The surface covered by this minibinder lay mostly on the helices of an anti-sigma factor antagonist from an Armatimonadota bacterium. It consisted of a patch of leucines and a phenylalanine, bordered by serines, a loop histidine and several charged side chains.

The target sequence, possibly one domain of a larger protein, was: MAEAWRVSRLQIEVKYQDNIPIIAASGECDLITSRKLKETIDNLIATGHCKIIFDFTNMTYIDSSGFRTLLDAKKKTSLKGGDIVLVSPSSPVERVYKLLHLDELIVRTDEVESAVQKLETLSCS

The starting design, 68 residues long, was: MTEEEKYEKVKIDLEMFLEVQEIRAKKKGKKPKYTKEELEKDLKEFREGKKTPEDLEEGREKYRKKLN

Predicted structure:
């Protein structure tokens, strides 16, 4: 019961544009709820995706546990010649992103279309 | 949050910090001062009750400033 309510604080929808998956996540991503995000990422990579967009427009809270999943995704996709892009983080999310110096590591765009354009140039192996 | 969850969060914080510092240092042509040995020491001291999560965050900030 307690774990179920913790997981429900994060909602994930997977969409596609030009065959690139977009993880649209809303709500709160912390130690517990980030497990759902990790599972989503792992499933996409296991099915052959090497380019992933994280649409954080509606993310209201994230901590290091949540961002760890993005770094892990970047590592896994990069091994196959791909990458990830973070799109439209809200102010509180953007503050954590910059505080952790992830702006030096993870590409960020204001719009999904820009993220698609950056990722389309990559050749996955 | 259970004690196991608190430990797991501290471990994730330290592991992520180690990885980010390594990447940032490499990009700057520098050797990272925070190492896996330092991570293991910090985690041990947390488990022994010698450091709080706040103490560990203070330590991380000092390393960030050295690299900034």

The binder met this surface chiefly through its first helix. Each trial altered the best design so far, called the current lead. All structures and changes in binding described here were computed, and none was measured.

Trial 1 made the substitution E19->L in the binder. E19, on the first helix, formed a salt bridge with target K75 but also lay near the like charge of target D72. Predicted binding was greatly reduced. The leucine reached target L71, yet that contact and the relief of repulsion apparently could not repay the loss of the salt bridge.

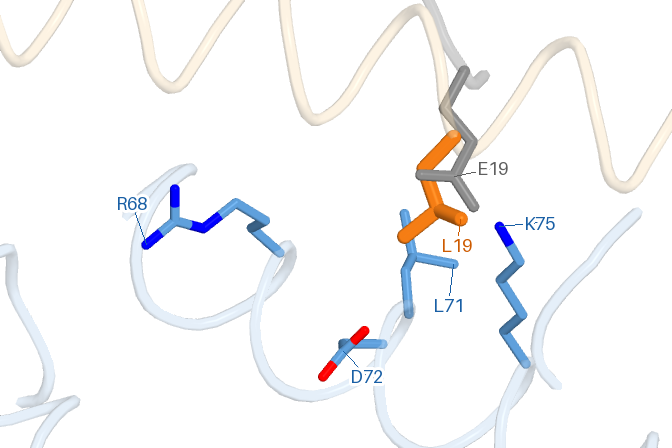
E19->L beside target R68, L71, D72 and K75, with the old side chain in gray, the new one in orange and target residues in blue. Each close-up shows one of several predicted models, with close polar atoms joined by dashes; the description keeps to bonds found in a majority of the models.

Trial 2 combined E5->Q, K9->V and R64->W. Binder E5 and K9 rested on target L31, with E5 also paired to target R6, while binder R64, on the third helix, only grazed target L99, L100 and H101. The calculation favored this variant, and it became the current lead. Q5 and V9 stayed against L31, and W64 lay against H101. The broad indole ring may have given the third helix a foothold, although this trial could not apportion the gain.

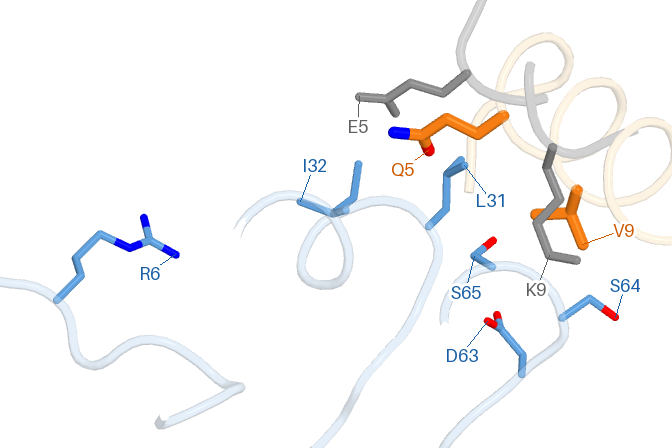
E5->Q and K9->V near target R6, L31, D63 and S64.

In trial 3 the substitutions were V9->F, D13->N and V20->Y. V9 touched target L31, D13 was hydrogen-bonded to target S64, and V20 sat against target H101 and L105. Predicted binding fell sharply, and the binder could not be placed with confidence. The aromatic rings may have been too bulky for sites that had held valine.

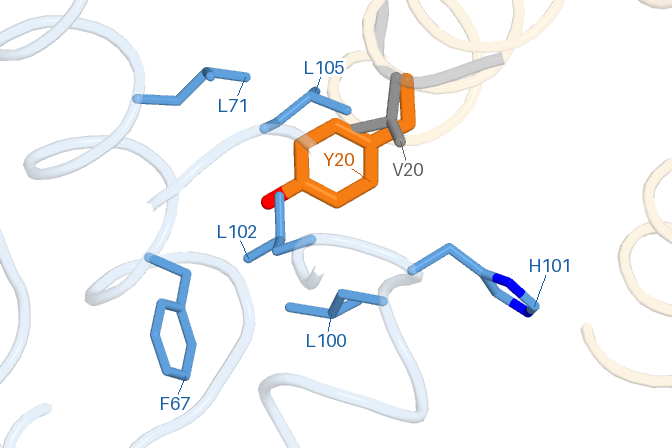
V20->Y laid onto the earlier pose, near target F67, L71, H101 and L105.

Trial 4 introduced E8->W, D13->E and E15->L. The old side chains respectively touched target L31, hydrogen-bonded to target S64 and formed a salt bridge with target R68. This combination was strongly disfavored by the calculation. No reliable complex emerged, so there were no contacts from which to identify the cause.

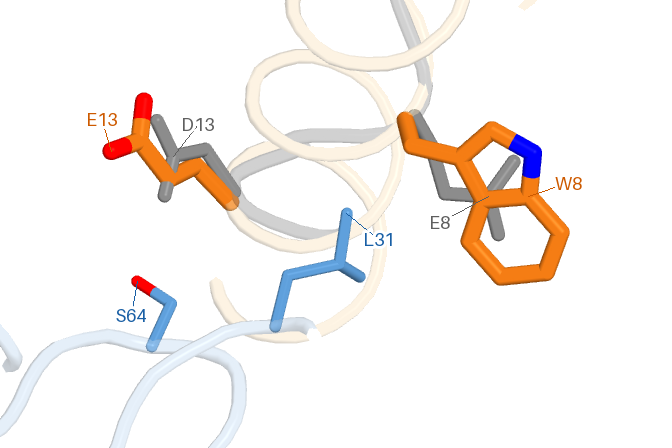
D13->E and E8->W laid onto the earlier pose, with target L31 and S64.

Trial 5 tested Q5->Y, V9->P and R24->P. Q5 and V9 lay on target L31, while R24 hydrogen-bonded to the backbone of target H101 and paired with target D103 and E104. A large reduction in predicted binding followed. The binder shifted, Y5 and P24 had no lasting contact with the target, and P9 merely brushed target S64. Proline lacks the amide hydrogen that a helix uses for backbone bonding, so distortion of the first helix probably compounded the lost contacts.

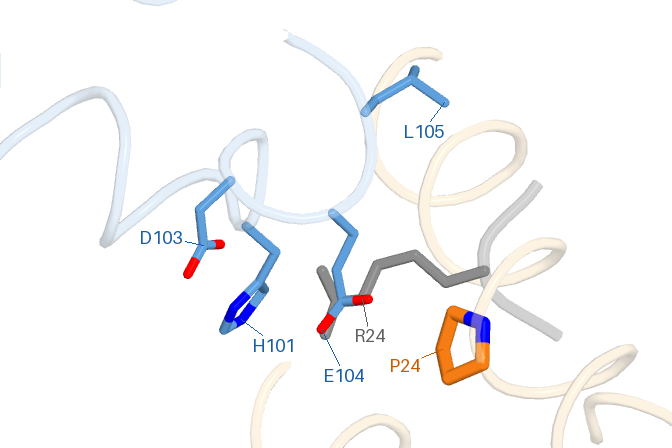
R24->P with target H101, D103, E104 and L105.

Trial 6 brought together R24->K, P32->V and W64->R. R24 engaged the target from H101 to L105, W64 lay on target H101, and P32 sat in a binder loop without a steady partner. Predicted binding was reduced. K24 kept only a salt bridge to target E104, while R64 still touched H101 and hydrogen-bonded to it. Lysine may have been a poor replacement for the branched head of arginine, but the loss of tryptophan or of the loop proline could also have contributed.

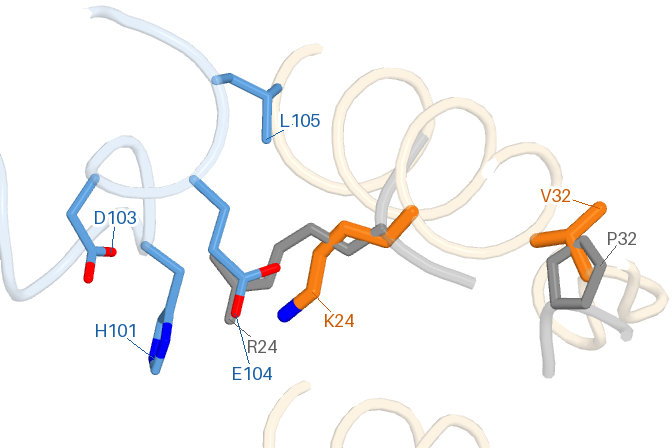
R24->K and P32->V, shown with target H101, D103, E104 and L105.

Trial 7 made only D13->M, replacing the aspartate that hydrogen-bonded to target S64. Predicted binding improved, and the variant became the current lead. M13 lay against target S64 and L100. Nearby, binder V9 moved from target L31 to D63 and formed a backbone hydrogen bond to S64. A flexible nonpolar side chain probably suited the edge of the leucine patch better than a carboxylate, which is costly to remove from water.

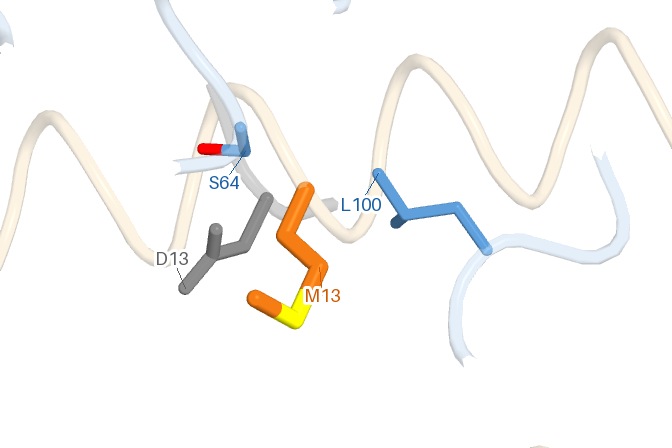
D13->M with target S64 and L100.

Trial 8 comprised Q5->E, M16->I and W64->R. Q5 touched target L31, M16 was nestled among target S64, F67, R68, L71, L100 and L102, and W64 met target H101 and E104. The calculation disfavored the set. E5 regained the salt bridge with target R6, but I16 did not reach L102, and neither R64 nor binder E61 now hydrogen-bonded to H101. A looser hold on that histidine was a plausible cause, though it was not tested separately here.

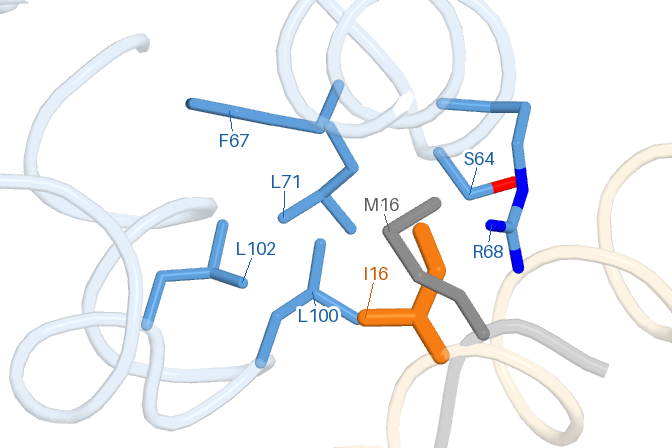
M16->I among target S64, F67, R68, L71, L100 and L102.

In trial 9, V9->K, I12->L and V20->W were made together. V9 contacted target D63 and S64, I12 lay across target S64, S65 and R68, and V20 met target H101 and L105. Predicted binding was much reduced, and the model gave no dependable placement. As in trial 3, both valines had given way to larger residues, suggesting that space was limited at one or both sites.

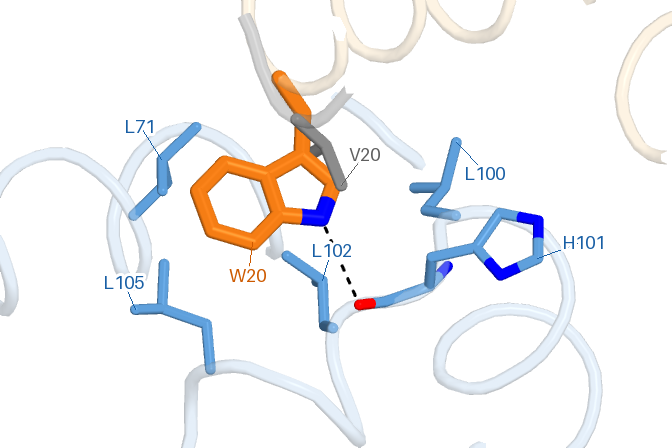
V20->W near target L71, L100, H101, L102 and L105.

Trial 10 made the substitution E45->D on the binder's second helix, where the glutamate had no stable contact with the target. Predicted binding was essentially unchanged, and the current lead was retained. The aspartate likewise found no partner, and presumably mattered little because it preserved the charge at a site outside the interface.

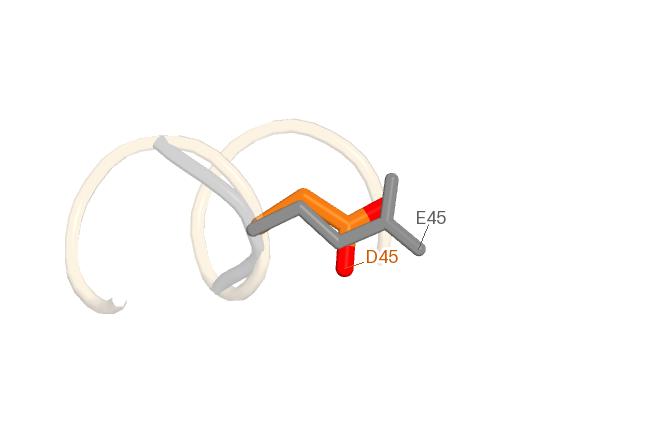
E45->D, with no target residue close enough to be drawn.

Trial 11 joined V20->I, R24->Q and E57->K. V20 rested on target H101 and L105, R24 paired with target E104, and E57, on the third helix, touched target L99. The variant was heavily disfavored by the calculation. The binder adopted a different pose, in which I20 scarcely reached L105, Q24 had no steady partner and K57 lay against H101. The missing salt bridge or the added bulk at position 20 may have helped to displace it.

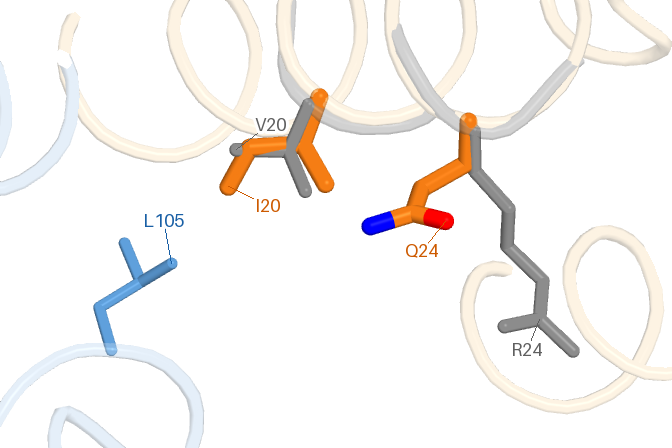
V20->I and R24->Q with target L105, the old binder laid onto the new pose.

Trial 12 tested M16->K alone, at the residue that reached into the cluster of target F67, L71, L100 and L102. Predicted binding dropped steeply, and no convincing arrangement of the complex was found. Lysine resembles methionine in length and flexibility, so the likely penalty was the burial of a charge among nonpolar side chains.

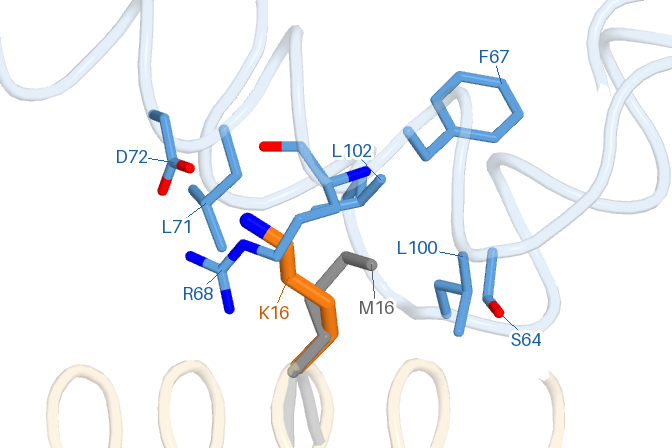
M16->K laid onto the earlier pose, among target F67, R68, L71, L100 and L102.

Trial 13 made the single substitution W64->N. The tryptophan lay against target H101 and E104 and hydrogen-bonded to the histidine. The result was a reduction in predicted binding. N64 formed a hydrogen bond to the backbone of target L99 instead, and binder F17 and E61 also lost their contacts with H101. This suggested that the large ring supported the interface around H101 in a way that a small polar group could not.

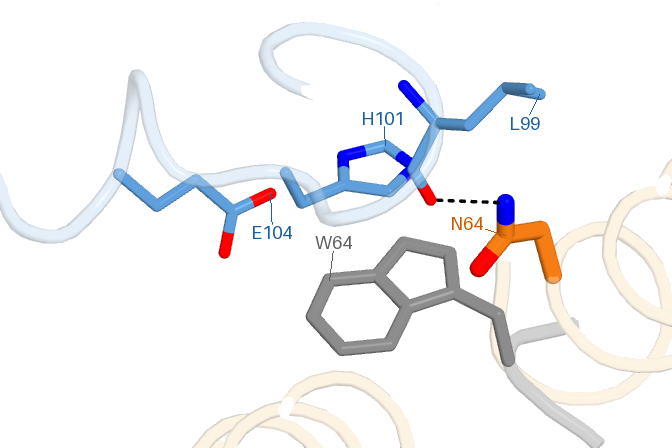
W64->N with target L99, H101 and E104.

Trial 14 applied I12->Y, M13->T and W64->T. I12 covered target S64, S65 and R68, M13 touched target S64 and L100, and W64 met target H101 and E104. The calculation strongly disfavored these substitutions. Y12 touched target L31 and S65 but no longer R68. T13 and T64 hydrogen-bonded to S64 and H101 respectively, without reaching L100 or E104. Those polar bonds apparently did not make up for the surface that the original side chains had covered.

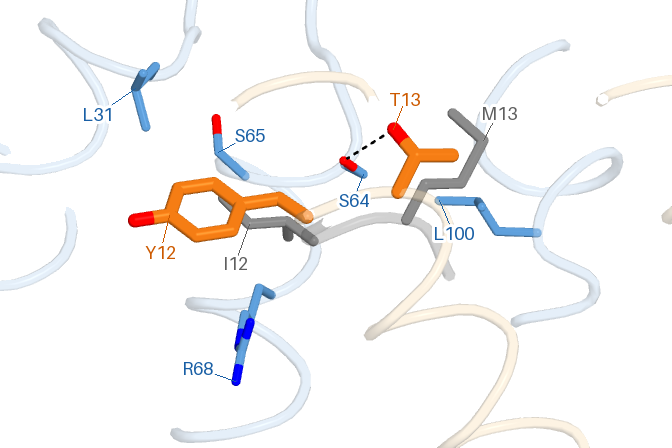
I12->Y and M13->T near target L31, S64, S65, R68 and L100.

The substitutions of trial 15 were I12->D, E19->Q and K27->I. I12 lay on target S64, S65 and R68, E19 formed salt bridges with target R68 and K75, and K27 lightly touched target E104 and L105. Predicted binding was greatly reduced. D12 paired with R68 and hydrogen-bonded to S64, Q19 rested on target L71, and I27 made only glancing contact. The new polar bonds were probably outweighed by the loss of the E19 salt bridges and of the binder's contacts with target L31 and D63.

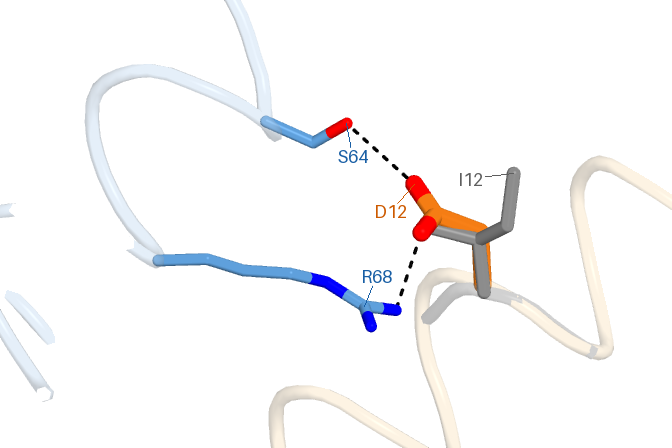
I12->D with target S64 and R68, the old binder laid onto the new pose.

Trial 16 combined M16->I, I23->T and R60->M. M16 occupied the target's nonpolar cluster, I23 touched target L105, and R60, on the third helix, had no steady target contact. Predicted binding was improved, and all three substitutions passed into the current lead. I16 kept the partners of the methionine, this time including target L102, and T23 remained on L105. M60 settled against target L99 and L100. This added nonpolar contact was a likely source of the gain, although no trial isolated it.

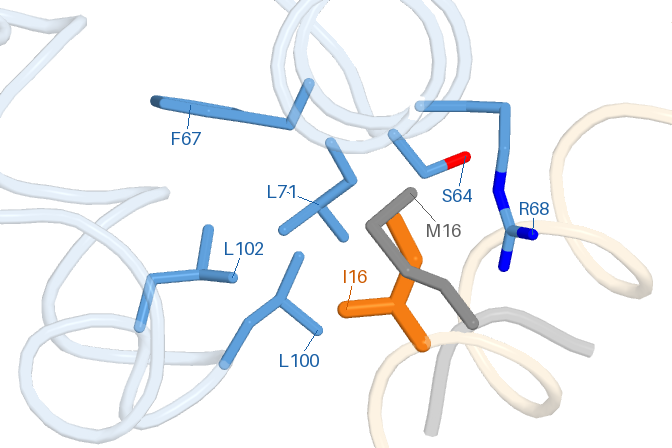
M16->I with target S64, F67, R68, L71, L100 and L102.

Trial 17 introduced Q5->N, E15->D and F17->R. Q5 lay on target L31, E15 by now had no lasting target contact, and F17 just brushed target H101. Predicted binding declined by a wide margin. N5 still touched L31, D15 grazed target R68 and R17 had no steady partner, which hardly explained so large an effect. The cause may have been indirect, since binder I16, M60 and E61 lost contacts with target F67, L100 and H101 respectively.

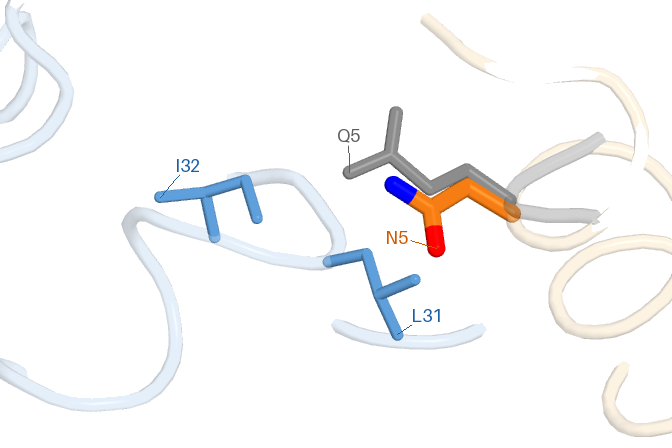
Q5->N beside target L31 and I32.

Trial 18 tested V9->Y, I12->V and I16->K. V9 contacted target L31, D63 and S64, I12 spanned target S64, S65 and R68, and I16 sat in the nonpolar cluster. The calculation disfavored the variant strongly and left its position on the target uncertain. Lysine at position 16 had produced such a result by itself in trial 12, so little could be inferred about the other two substitutions.

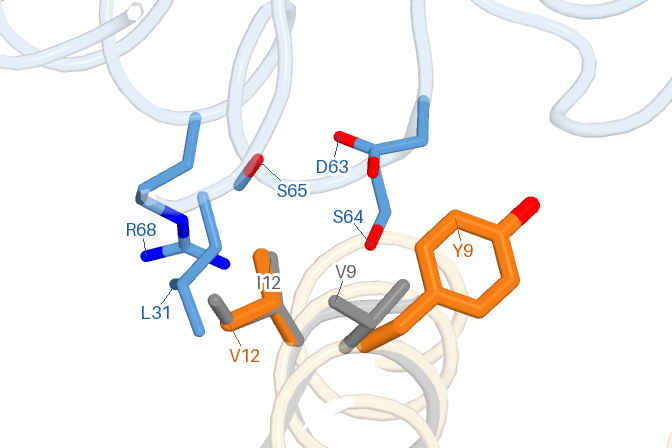
V9->Y and I12->V laid onto the earlier pose, near target L31, D63, S64, S65 and R68.

Trial 19 made E8->I, V9->P and K27->P. E8 touched target L31, V9 met target L31, D63 and S64, and K27 now formed a salt bridge with target E104. Predicted binding was reduced. I8 stayed on L31, but P9 retained only the backbone hydrogen bond to S64, and P27 lost the salt bridge. Prolines toward both ends of the first helix probably loosened its fit.

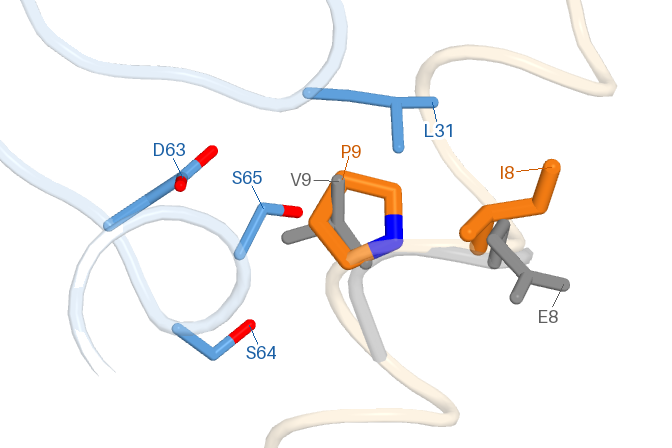
V9->P and E8->I near target L31, D63, S64 and S65.

The best design overall was the product of trial 16, whose predicted binding was greatly improved over the start and whose interface was modelled with confidence. It carried E5->Q, K9->V, D13->M, M16->I, I23->T, R60->M and R64->W.

Its sequence was: MTEEQKYEVVKIMLEIFLEVQETRAKKKGKKPKYTKEELEKDLKEFREGKKTPEDLEEGMEKYWKKLN

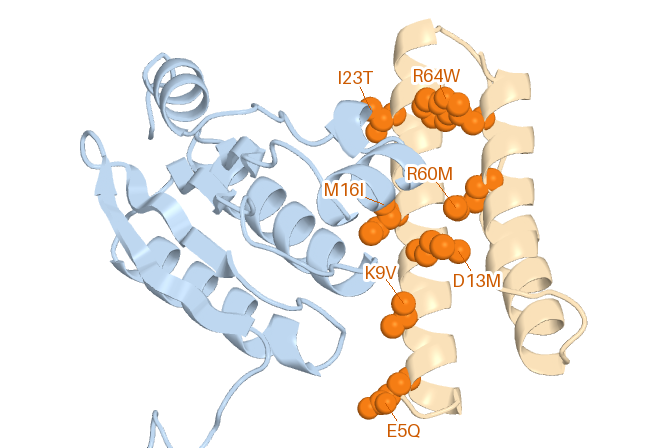
The whole final complex, with the target in pale blue, the binder in pale orange and the side chains that differ from the start as orange spheres.

Against this target, the predictions favored a binder helix with a nonpolar center. Position 16 needed a side chain such as methionine or isoleucine to meet target F67, L71, L100 and L102. Around it, the favored designs had isoleucine at 12, methionine in preference to aspartate at 13, and compact valines at 9 and 20. Complementary charges were favored at the rim, with binder E19 facing target K75 and binder R24 and K27 facing target E104. The third helix widened the interface through a tryptophan at 64 against target H101 and, less certainly, a methionine at 60 against target L99 and L100.

The clearest things to avoid, by the calculation, were a lysine buried at position 16, the exchange of E19 for leucine, and a small polar residue in place of W64. Prolines in the first helix, larger residues at 9 and 20, and replacements of I12 or R24 were also disfavored, although each was seen only alongside other substitutions.